Fitting a minibinder to signal peptidase I

A tryptophan sits at the end of a strand in signal peptidase I from Chloroflexota, in a site lined largely with leucines and isoleucines. Here a 64-residue helical minibinder is varied against that site. All structures and binding effects below are computed, and none has been measured.

Target sequence: MVRLWNYVRSLSLVHVNGDSMAPTFRDGDLLLVSRTQDAVPDRGDLVVLKLQEADDMTHVKRVVGLPGDTIAFDDGSLFVNDGAISELYLGGLPQTLGLESRRWTVANDECFVLGDNRAHSTDSREYGPVPLSTIRGVAKLRIWPIVRRRTRR

Starting binder: DDQEEFRRRGRALIDEQGFSEEERAVAEVVLEFAAGILEEYATLEEMLENFKEVLPEIRELFAQ

Computed backbone of the complex, before any changes:
């Protein structure tokens, strides 16, 4: 009862700005977001970030690295702790090229985030792992528009 | 008004789902958010169609 009420009170509506999460989210999508105070996100979570206090924009990214992880890319594929990760949310072939010499170690109070639109996202590949304190909430689902768009063929 | 009609018909859709207490609490929050954006984003019928599709997603949110 109290736990459910606190969860419900944590829910907010967030607008997606830009296309860094395409095709998962697109500019103008409205998301249900829960704010959690004490939880480290799960790997794969979609998080709402505020990187600078003066920044009016909120950013949505996917957590791909947790505290203590080593992150690398080889031939477009993501490796976490030297294990290849199948990134099904990208919908196909490895899409993250040009990083073969780069490795990151995620500190205890950080996470490593990427936009799903790999070629058009500014994320931890550029600014490194981000402090967990920059996470404002976890996106739970898209509430508008959820009606299917025409399928690409 | 369209917001009140949306709440009425949307709540009826929620009732049809057989949601748990937790699922229903979230569905009610989403109902209110959708009602609040209705006039800016969609017609009544478009938002009801959209809301029908959101409800099973709420069930999946609580699935393990």
């Amino acid at each position: 009862m109290v736990r459910l009420w606190n969860y419900v009170r944590s829910l907010s509506l967030v607008h997606v700005n830009g296309d860094s999460m395409a095709p998962t989210f697109r500019d103008g999508d409205l998301l249900l977001v829960s704010r959690t105070q004490d939880a480290v996100p799960d790997r794969g979570d979609l998080v709402v970030l505020k990187l600078q206090e003066a920044d009016d924009m909120t950013h949505v990214k996917r957590v791909v690295g947790l505290p203590g992880d080593t992150i690398a890319f080889d031939d477009g594929s993501l490796f976490v702790n030297d294990g290849a990760i199948s990134e099904l949310y990208l919908g196909g072939l490895p899409q993250t090229l040009g990083l073969e010499s780069r490795r990151w170690t995620v500190a205890n109070d950080e996470c490593f985030v990427l936009g799903d639109n790999r070629a058009h996202s500014t994320d931890s590949r550029e600014y490194g792992p981000v402090p967990l304190s920059t996470i404002r909430g976890v996106a739970k689902l898209r509430i508008w528009p959820i009606v299917r768009r025409r399928t690409r063929r | 008004d369209d917001q009140e009609e949306f709440r009425r018909r949307g709540r009826a859709l929620i009732d049809e789902q057989g949601f748990s207490e937790e699922e229903r609490a979230v569905a009610e929050v989403v109902l209110e958010f959708a009602a609040g954006i209705l006039e800016e984003y969609a017609t009544l019928e478009e938002m009801l169609e959209n809301f029908k599709e959101v409800l099973p997603e709420i069930r999946e949110l609580f699935a393990q």

The binder's helix 2 runs from the target's helical L4 and Y7 across strand residues L11, L13, L30 and L32. The following loop and helix 3 meet the target's tryptophan, W144, and nearby L141, I143 and I146. Every swap is in the binder, and each variant is compared with the parent, the best design so far.

Problem. E53 in helix 3 lies against the target's I146. What does E53→A do?

Solution. Predicted affinity rises, and the variant becomes the parent. Alanine keeps the I146 contact, probably offering a nonpolar surface without bringing a charge beside it.

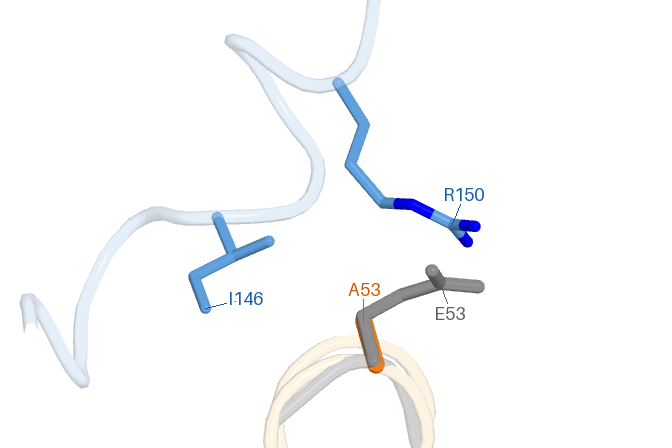
E53→A near the target's I146 and R150, with the old side chain gray, the new one orange and target residues blue. Throughout, dashed lines are the polar contacts of just the one model drawn; the description keeps to bonds found in a majority of the models.

Problem. A34 in helix 2 has no consistent target contact, while loop residue Y41 rests on the target's L30 and W144. How does A34→L/Y41→R fare?

Solution. Predicted affinity rises, and both swaps are kept. L34 reaches the target's I143. R41 retains the tyrosine's partners and hydrogen-bonds to the target's backbone at G28, as suits a long side chain with a polar tip. Either swap could explain the gain.

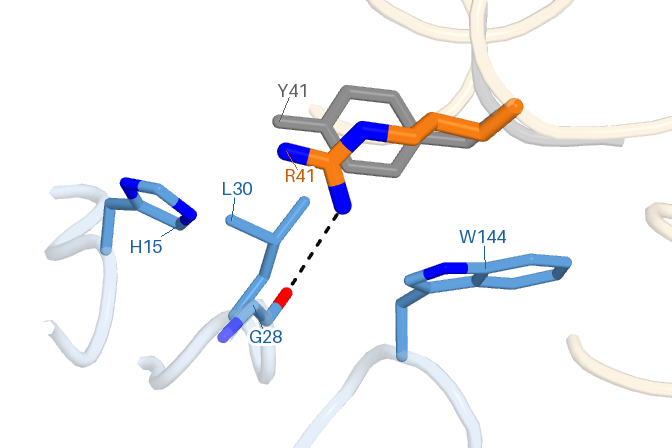
Y41→R with the target's H15, G28, L30 and W144.

Problem. In helix 2, A25 touches the target's L4, V26 its Y7 and L11, and F33 its S12, L13, L32 and I143. E49 in helix 3 grazes target V147 and R149. What follows from A25→V/V26→K/F33→L/E49→G?

Solution. Predicted affinity falls sharply, and no reliable binding arrangement emerges. A charge among nonpolar neighbors, a lost ring and a helix-loosening glycine are all plausible causes.

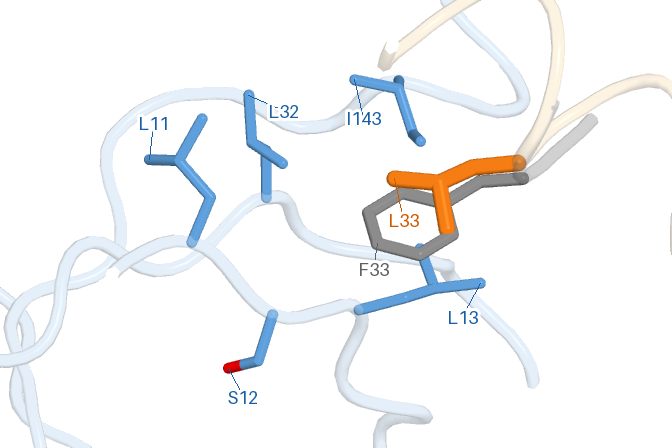
F33→L with the target's L11, S12, L13, L32 and I143.

Problem. E46 in helix 3 makes no lasting contact with the target. Does E46→D matter?

Solution. Predicted affinity holds level, so the parent stays. Aspartate only brushes the target's W144, and shortening an acid at this fringe position seems immaterial.

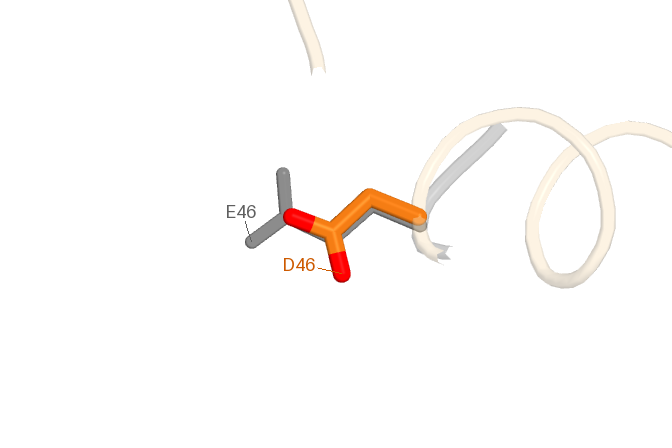
E46→D, with no target residue close enough to draw.

Problem. The binder's F33 sits among the target's S12, L13, L32 and I143. What is the effect of F33→Y?

Solution. Predicted affinity falls, and phenylalanine stays. Tyrosine loses I143 while keeping the other partners, and the binder's E57 settles against target L141. The added hydroxyl probably fits poorly in this mostly nonpolar patch.

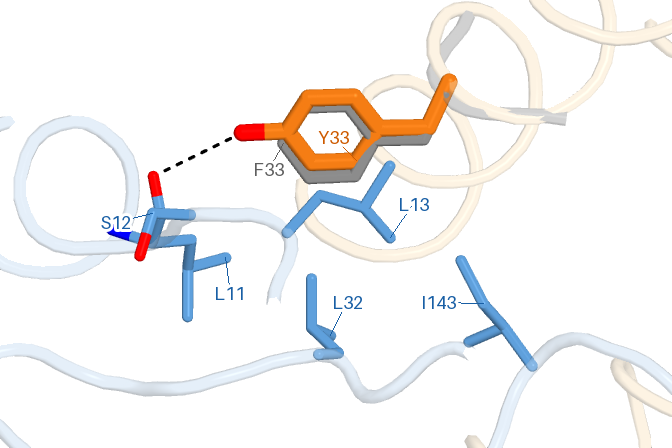
F33→Y with the target's L11, S12, L13, L32 and I143.

Problem. The binder's E22 and A25 touch the target's L4, and F62 in helix 3 skims its Y7. N50, also in helix 3, hydrogen-bonds to the target's backbone at I143 and I146 and lies against W144. What comes of E22→R/A25→G/N50→A/F62→Y?

Solution. There is a large fall in predicted affinity, with no dependable model of the complex. Alanine cannot make asparagine's side-chain hydrogen bonds, and glycine may weaken helix 2, but the causes cannot be separated.

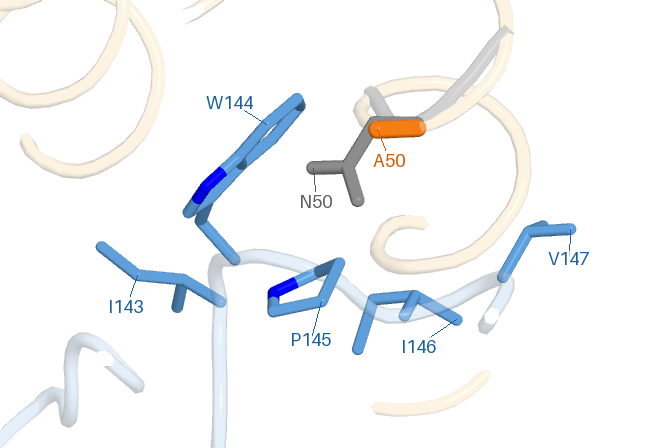
N50→A, laid onto the parent's pose, with the target's I143, W144, P145, I146 and V147.

Problem. I37 in helix 2 touches the target's L30 and W144, while loop residue L38 has no regular partner. The binder's E57 and F62 lightly touch target L141 and Y7, respectively. How does I37→Y/L38→V/E57→R/F62→M compare?

Solution. Predicted affinity rises, and the whole set passes into the new parent. Y37 spreads over the target's L13, H15 and L30 and hydrogen-bonds to H15. R57 and M62 sit more firmly on L141 and Y7, V38 stays clear, and the binder's L61 loses L141. Broader coverage may explain the gain, though no single swap can claim it.

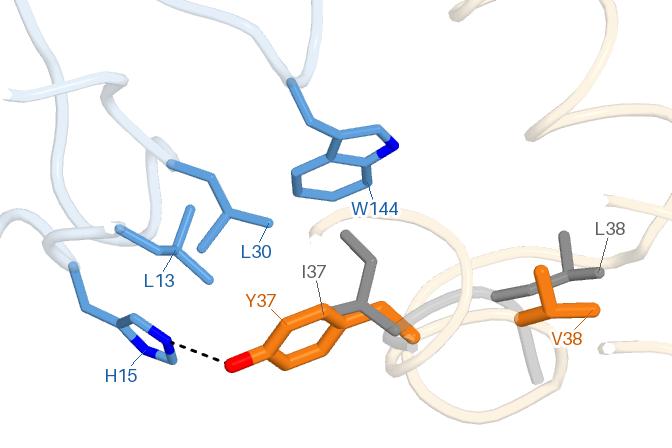
I37→Y/L38→V with the target's L13, H15, L30 and W144.

Problem. In helix 2, E21 grazes the target's M1 and L4, and V29 meets its L11. What happens with E21→D/V29→I?

Solution. Predicted affinity is essentially unchanged, and neither swap is kept. I29 additionally reaches the target's V8, while D21 only skims L4. This stretch apparently has room for an extra carbon without rewarding it.

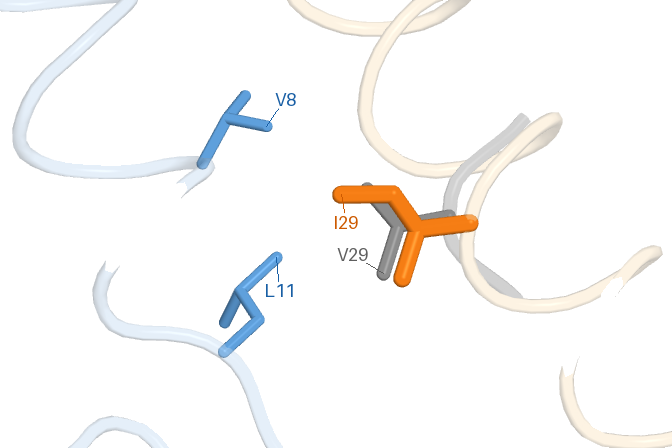
V29→I with the target's V8 and L11.

Problem. The binder's Y37 covers target L13, H15 and L30 and hydrogen-bonds to H15, while L61 in helix 3 leans on target K140. What does Y37→M/L61→M do?

Solution. Predicted affinity stays about the same, as does the parent. M37 keeps only L30, and M61 adds the target's L32. Either the tyrosine's hydrogen bond is worth little or the new contact offsets its loss.

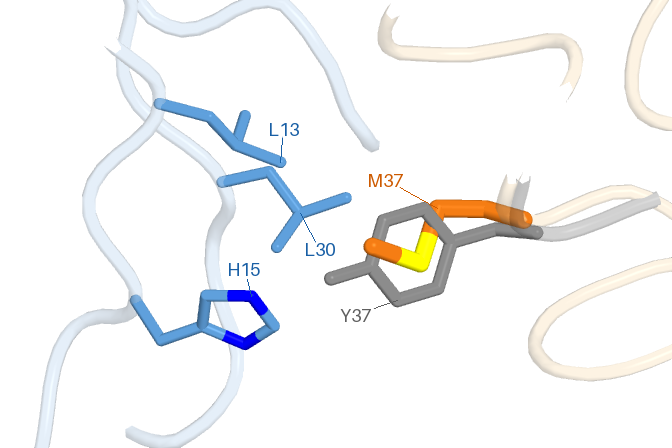
Y37→M with the target's L13, H15 and L30.

Problem. V54 in helix 3 touches the target's I143 and I146. What about V54→A?

Solution. Predicted affinity hardly moves, and valine stays. Alanine holds I146 but loses I143, a contact that may be dispensable because the binder's V30, F33 and L34 also cover that residue.

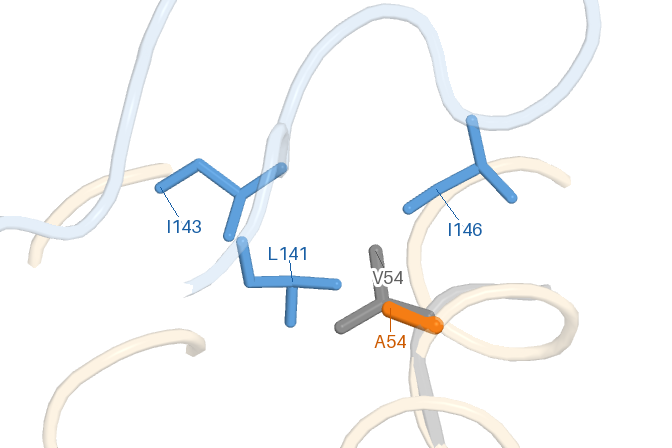
V54→A with the target's L141, I143 and I146.

Problem. The binder's E21 sits at the margin, just reaching target M1 and L4. Does E21→T change anything?

Solution. No real change in predicted affinity follows, so the swap is dropped. Threonine brushes L4, and the negative charge appears unnecessary here.

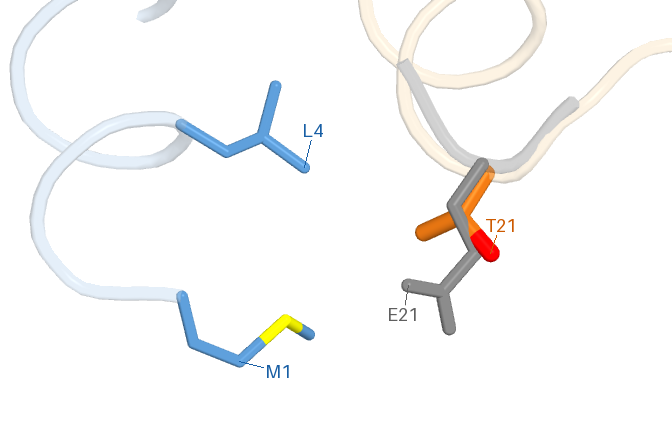
E21→T with the target's M1 and L4.

Problem. The binder's L34 and V54 both meet the target's I143, and V54 also meets I146. How does L34→E/V54→M fare?

Solution. Predicted affinity falls steeply, and the binder finds no convincing placement. Burying glutamate against isoleucine is likely costly, and methionine may crowd the same area.

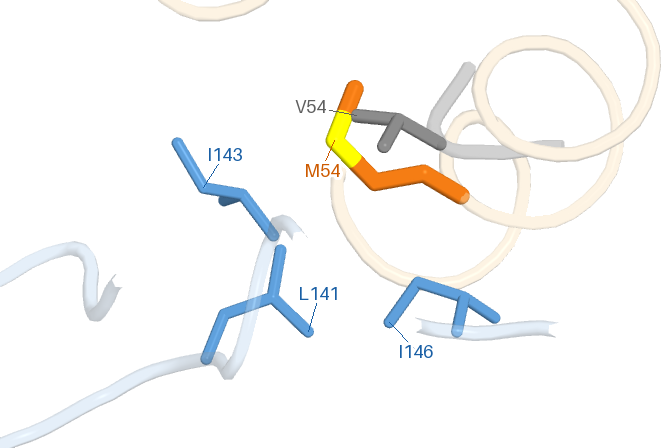
V54→M with the target's L141, I143 and I146.

Problem. R57 in helix 3 lies along the target's L141. What is the result of R57→K?

Solution. Predicted affinity is steady, and arginine remains. Lysine touches L141 and also I146. Both side chains offer a nonpolar stem and a positive tip, which probably makes them interchangeable here.

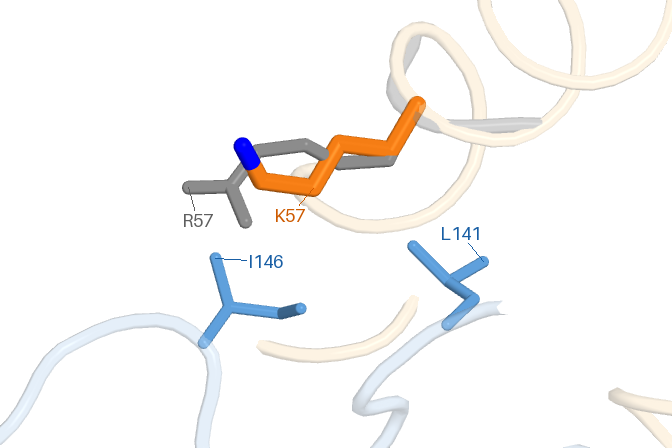
R57→K with the target's L141 and I146.

Problem. The binder's A25, L34, R57 and L61 touch the target's L4, I143, L141 and K140, respectively. What follows from A25→S/L34→V/R57→M/L61→M?

Solution. Predicted affinity falls, so the parent stands. Each position keeps its partner, M57 adds target I146 and M61 adds L32, but the binder's M62 loses Y7. The contacts do not clearly explain the fall, though serine and valine both favor helices less than the residues they replace.

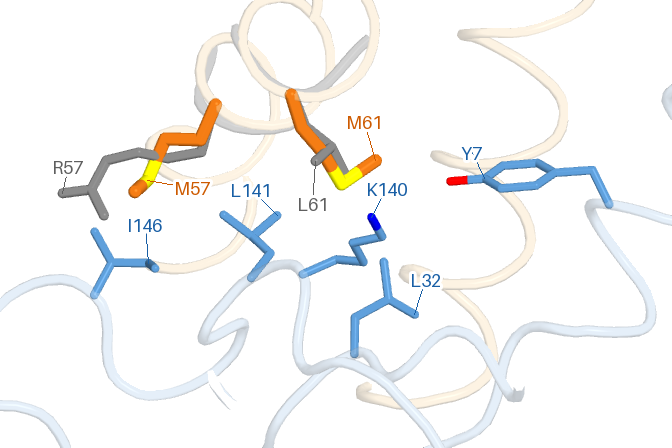
R57→M/L61→M with the target's Y7, L32, K140, L141 and I146.

Problem. In the current parent, R41 hydrogen-bonds to the target's H15 and G28 backbone while resting on L30 and W144. The binder's E21 grazes target M1 and L4, R57 lies on L141, and I58 in helix 3 skims L141. What does E21→K/R41→V/R57→M/I58→Y do?

Solution. The fall in predicted affinity is large, and the variant is discarded. V41 retains only W144. K21 meets target M1, M57 meets L141 and I146, and Y58 presses on L141. Losing arginine's reach and hydrogen bonds is a likely cause, though not an isolated one.

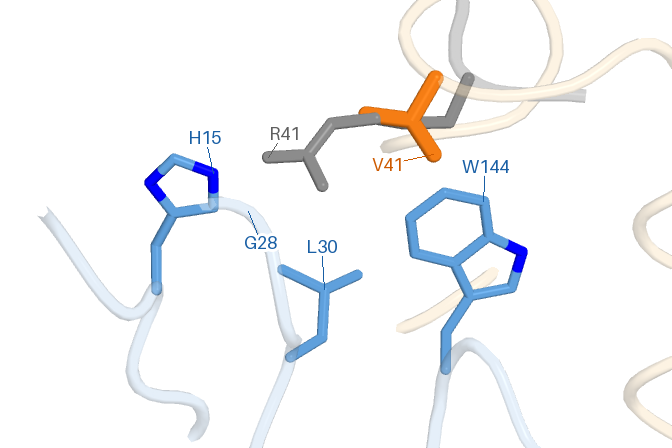
R41→V with the target's H15, G28, L30 and W144.

Problem. The binder's V26 sits against target Y7 and L11, and V54 against I143 and I146. How does V26→H/V54→L compare?

Solution. Predicted affinity falls far below the parent's. H26 hydrogen-bonds to Y7 and touches target L32 but loses L11. L54 adds target L141, and the binder's R57 gains I146. Despite the new contacts, a polar ring at 26 or extra bulk at 54 may spoil the fit.

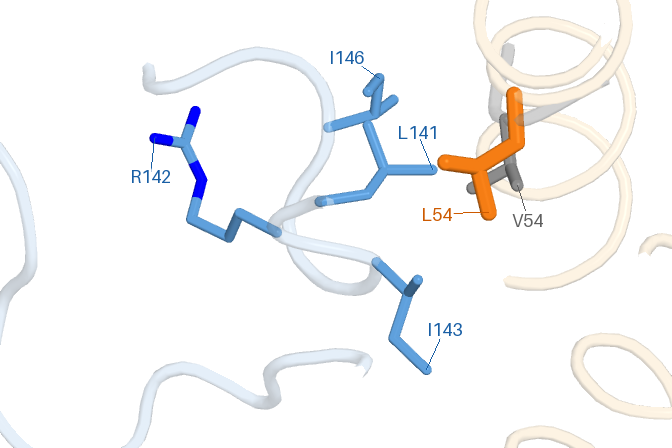
V54→L with the target's L141, R142, I143 and I146.

Problem. The binder's F33 spans target L11, S12, L13, L32 and I143, and R41 links H15, G28, L30 and W144. In helix 3, M47 touches target W144, and V54 touches I143 and I146. What comes of F33→W/R41→T/M47→Y/V54→I?

Solution. Predicted affinity falls heavily, leaving the parent in place. W33 loses I143 and T41 merely grazes target R149, while Y47 and I54 keep their partners. The binder's L34, Y37 and E39 gain W144, but V29 loses L11, V30 loses L32 and L34 loses I143. This suggests helix 2 has shifted, perhaps pushed by the larger ring or released by the missing arginine.

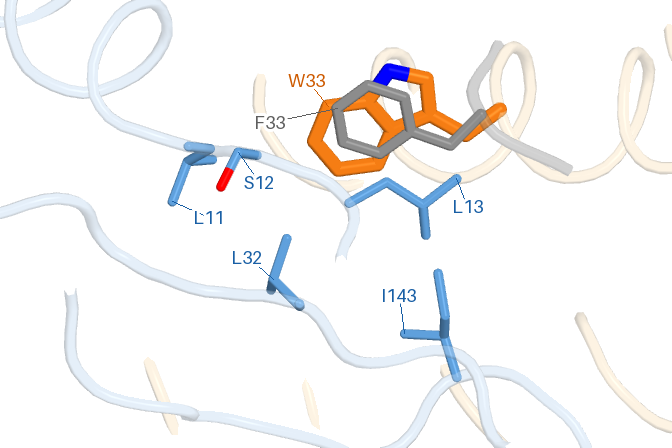
F33→W with the target's L11, S12, L13, L32 and I143.

Problem. The binder's R41, M47 and N50 surround target W144, with R41 hydrogen-bonding to H15 and the G28 backbone, and N50 to the backbone of I143 and I146. L61 meets target K140. What happens with R41→K/M47→Q/N50→A/L61→Y?

Solution. A steep fall in predicted affinity rules the variant out, and its position on the target is uncertain. Disturbing the residues around W144 and their hydrogen bonds together probably removes an anchor.

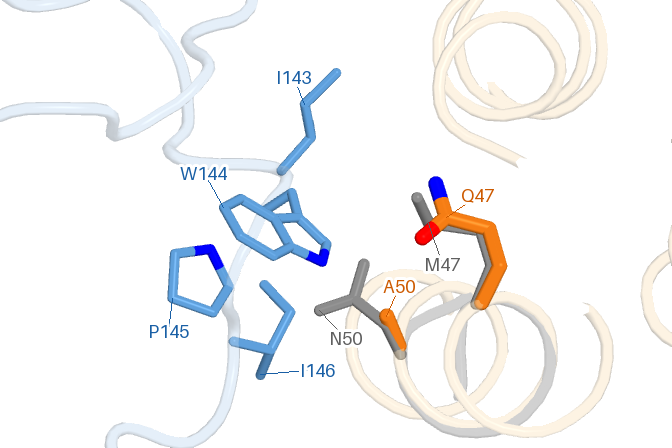
M47→Q/N50→A, laid onto the parent's pose, with the target's I143, W144, P145 and I146.

The best design overall carries A34→L/I37→Y/L38→V/Y41→R/E53→A/E57→R/F62→M. Its predicted affinity is far above that of the starting binder, and its interface is modelled with confidence.

Final binder: DDQEEFRRRGRALIDEQGFSEEERAVAEVVLEFLAGYVEERATLEEMLENFKAVLPRIRELMAQ

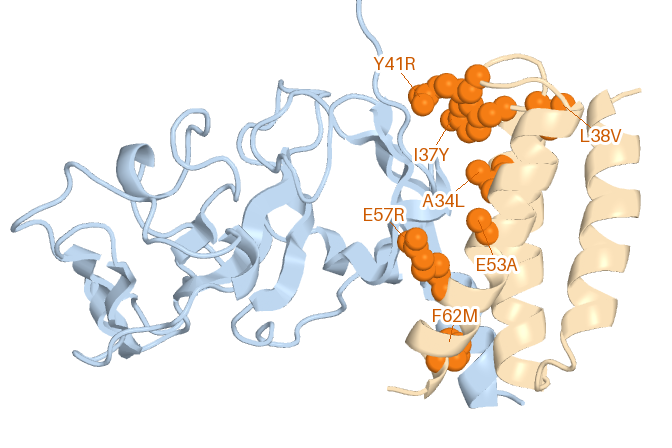
The final complex, with the target pale blue, the binder pale orange and side chains that differ from the start shown as orange spheres.

The predictions favor a nonpolar face on helix 2, with V26, V29, V30, F33 and L34 covering the target's Y7, L11, L13, L32 and I143. At binder position 33 they prefer phenylalanine to tyrosine, and variants with leucine or tryptophan there also fare poorly. Around the target's W144, they favor R41 and N50, which hydrogen-bond to the target's backbone, with M47 alongside. Every variant replacing R41 or N50 loses much predicted affinity, although each carries other swaps too.

Near the target's I146, the predictions favor small nonpolar residues: alanine at binder position 53 and valine or alanine at 54. Arginine or lysine suits 57, tyrosine at 37 appears replaceable, and the fringe positions 21 and 46 tolerate modest changes. The features to avoid, inferred mostly from combined swaps, are charged or polar groups at 26 and 34, extra bulk at 33 and 54, glycine within the helices, and loss of the hydrogen bonds beside the target's W144.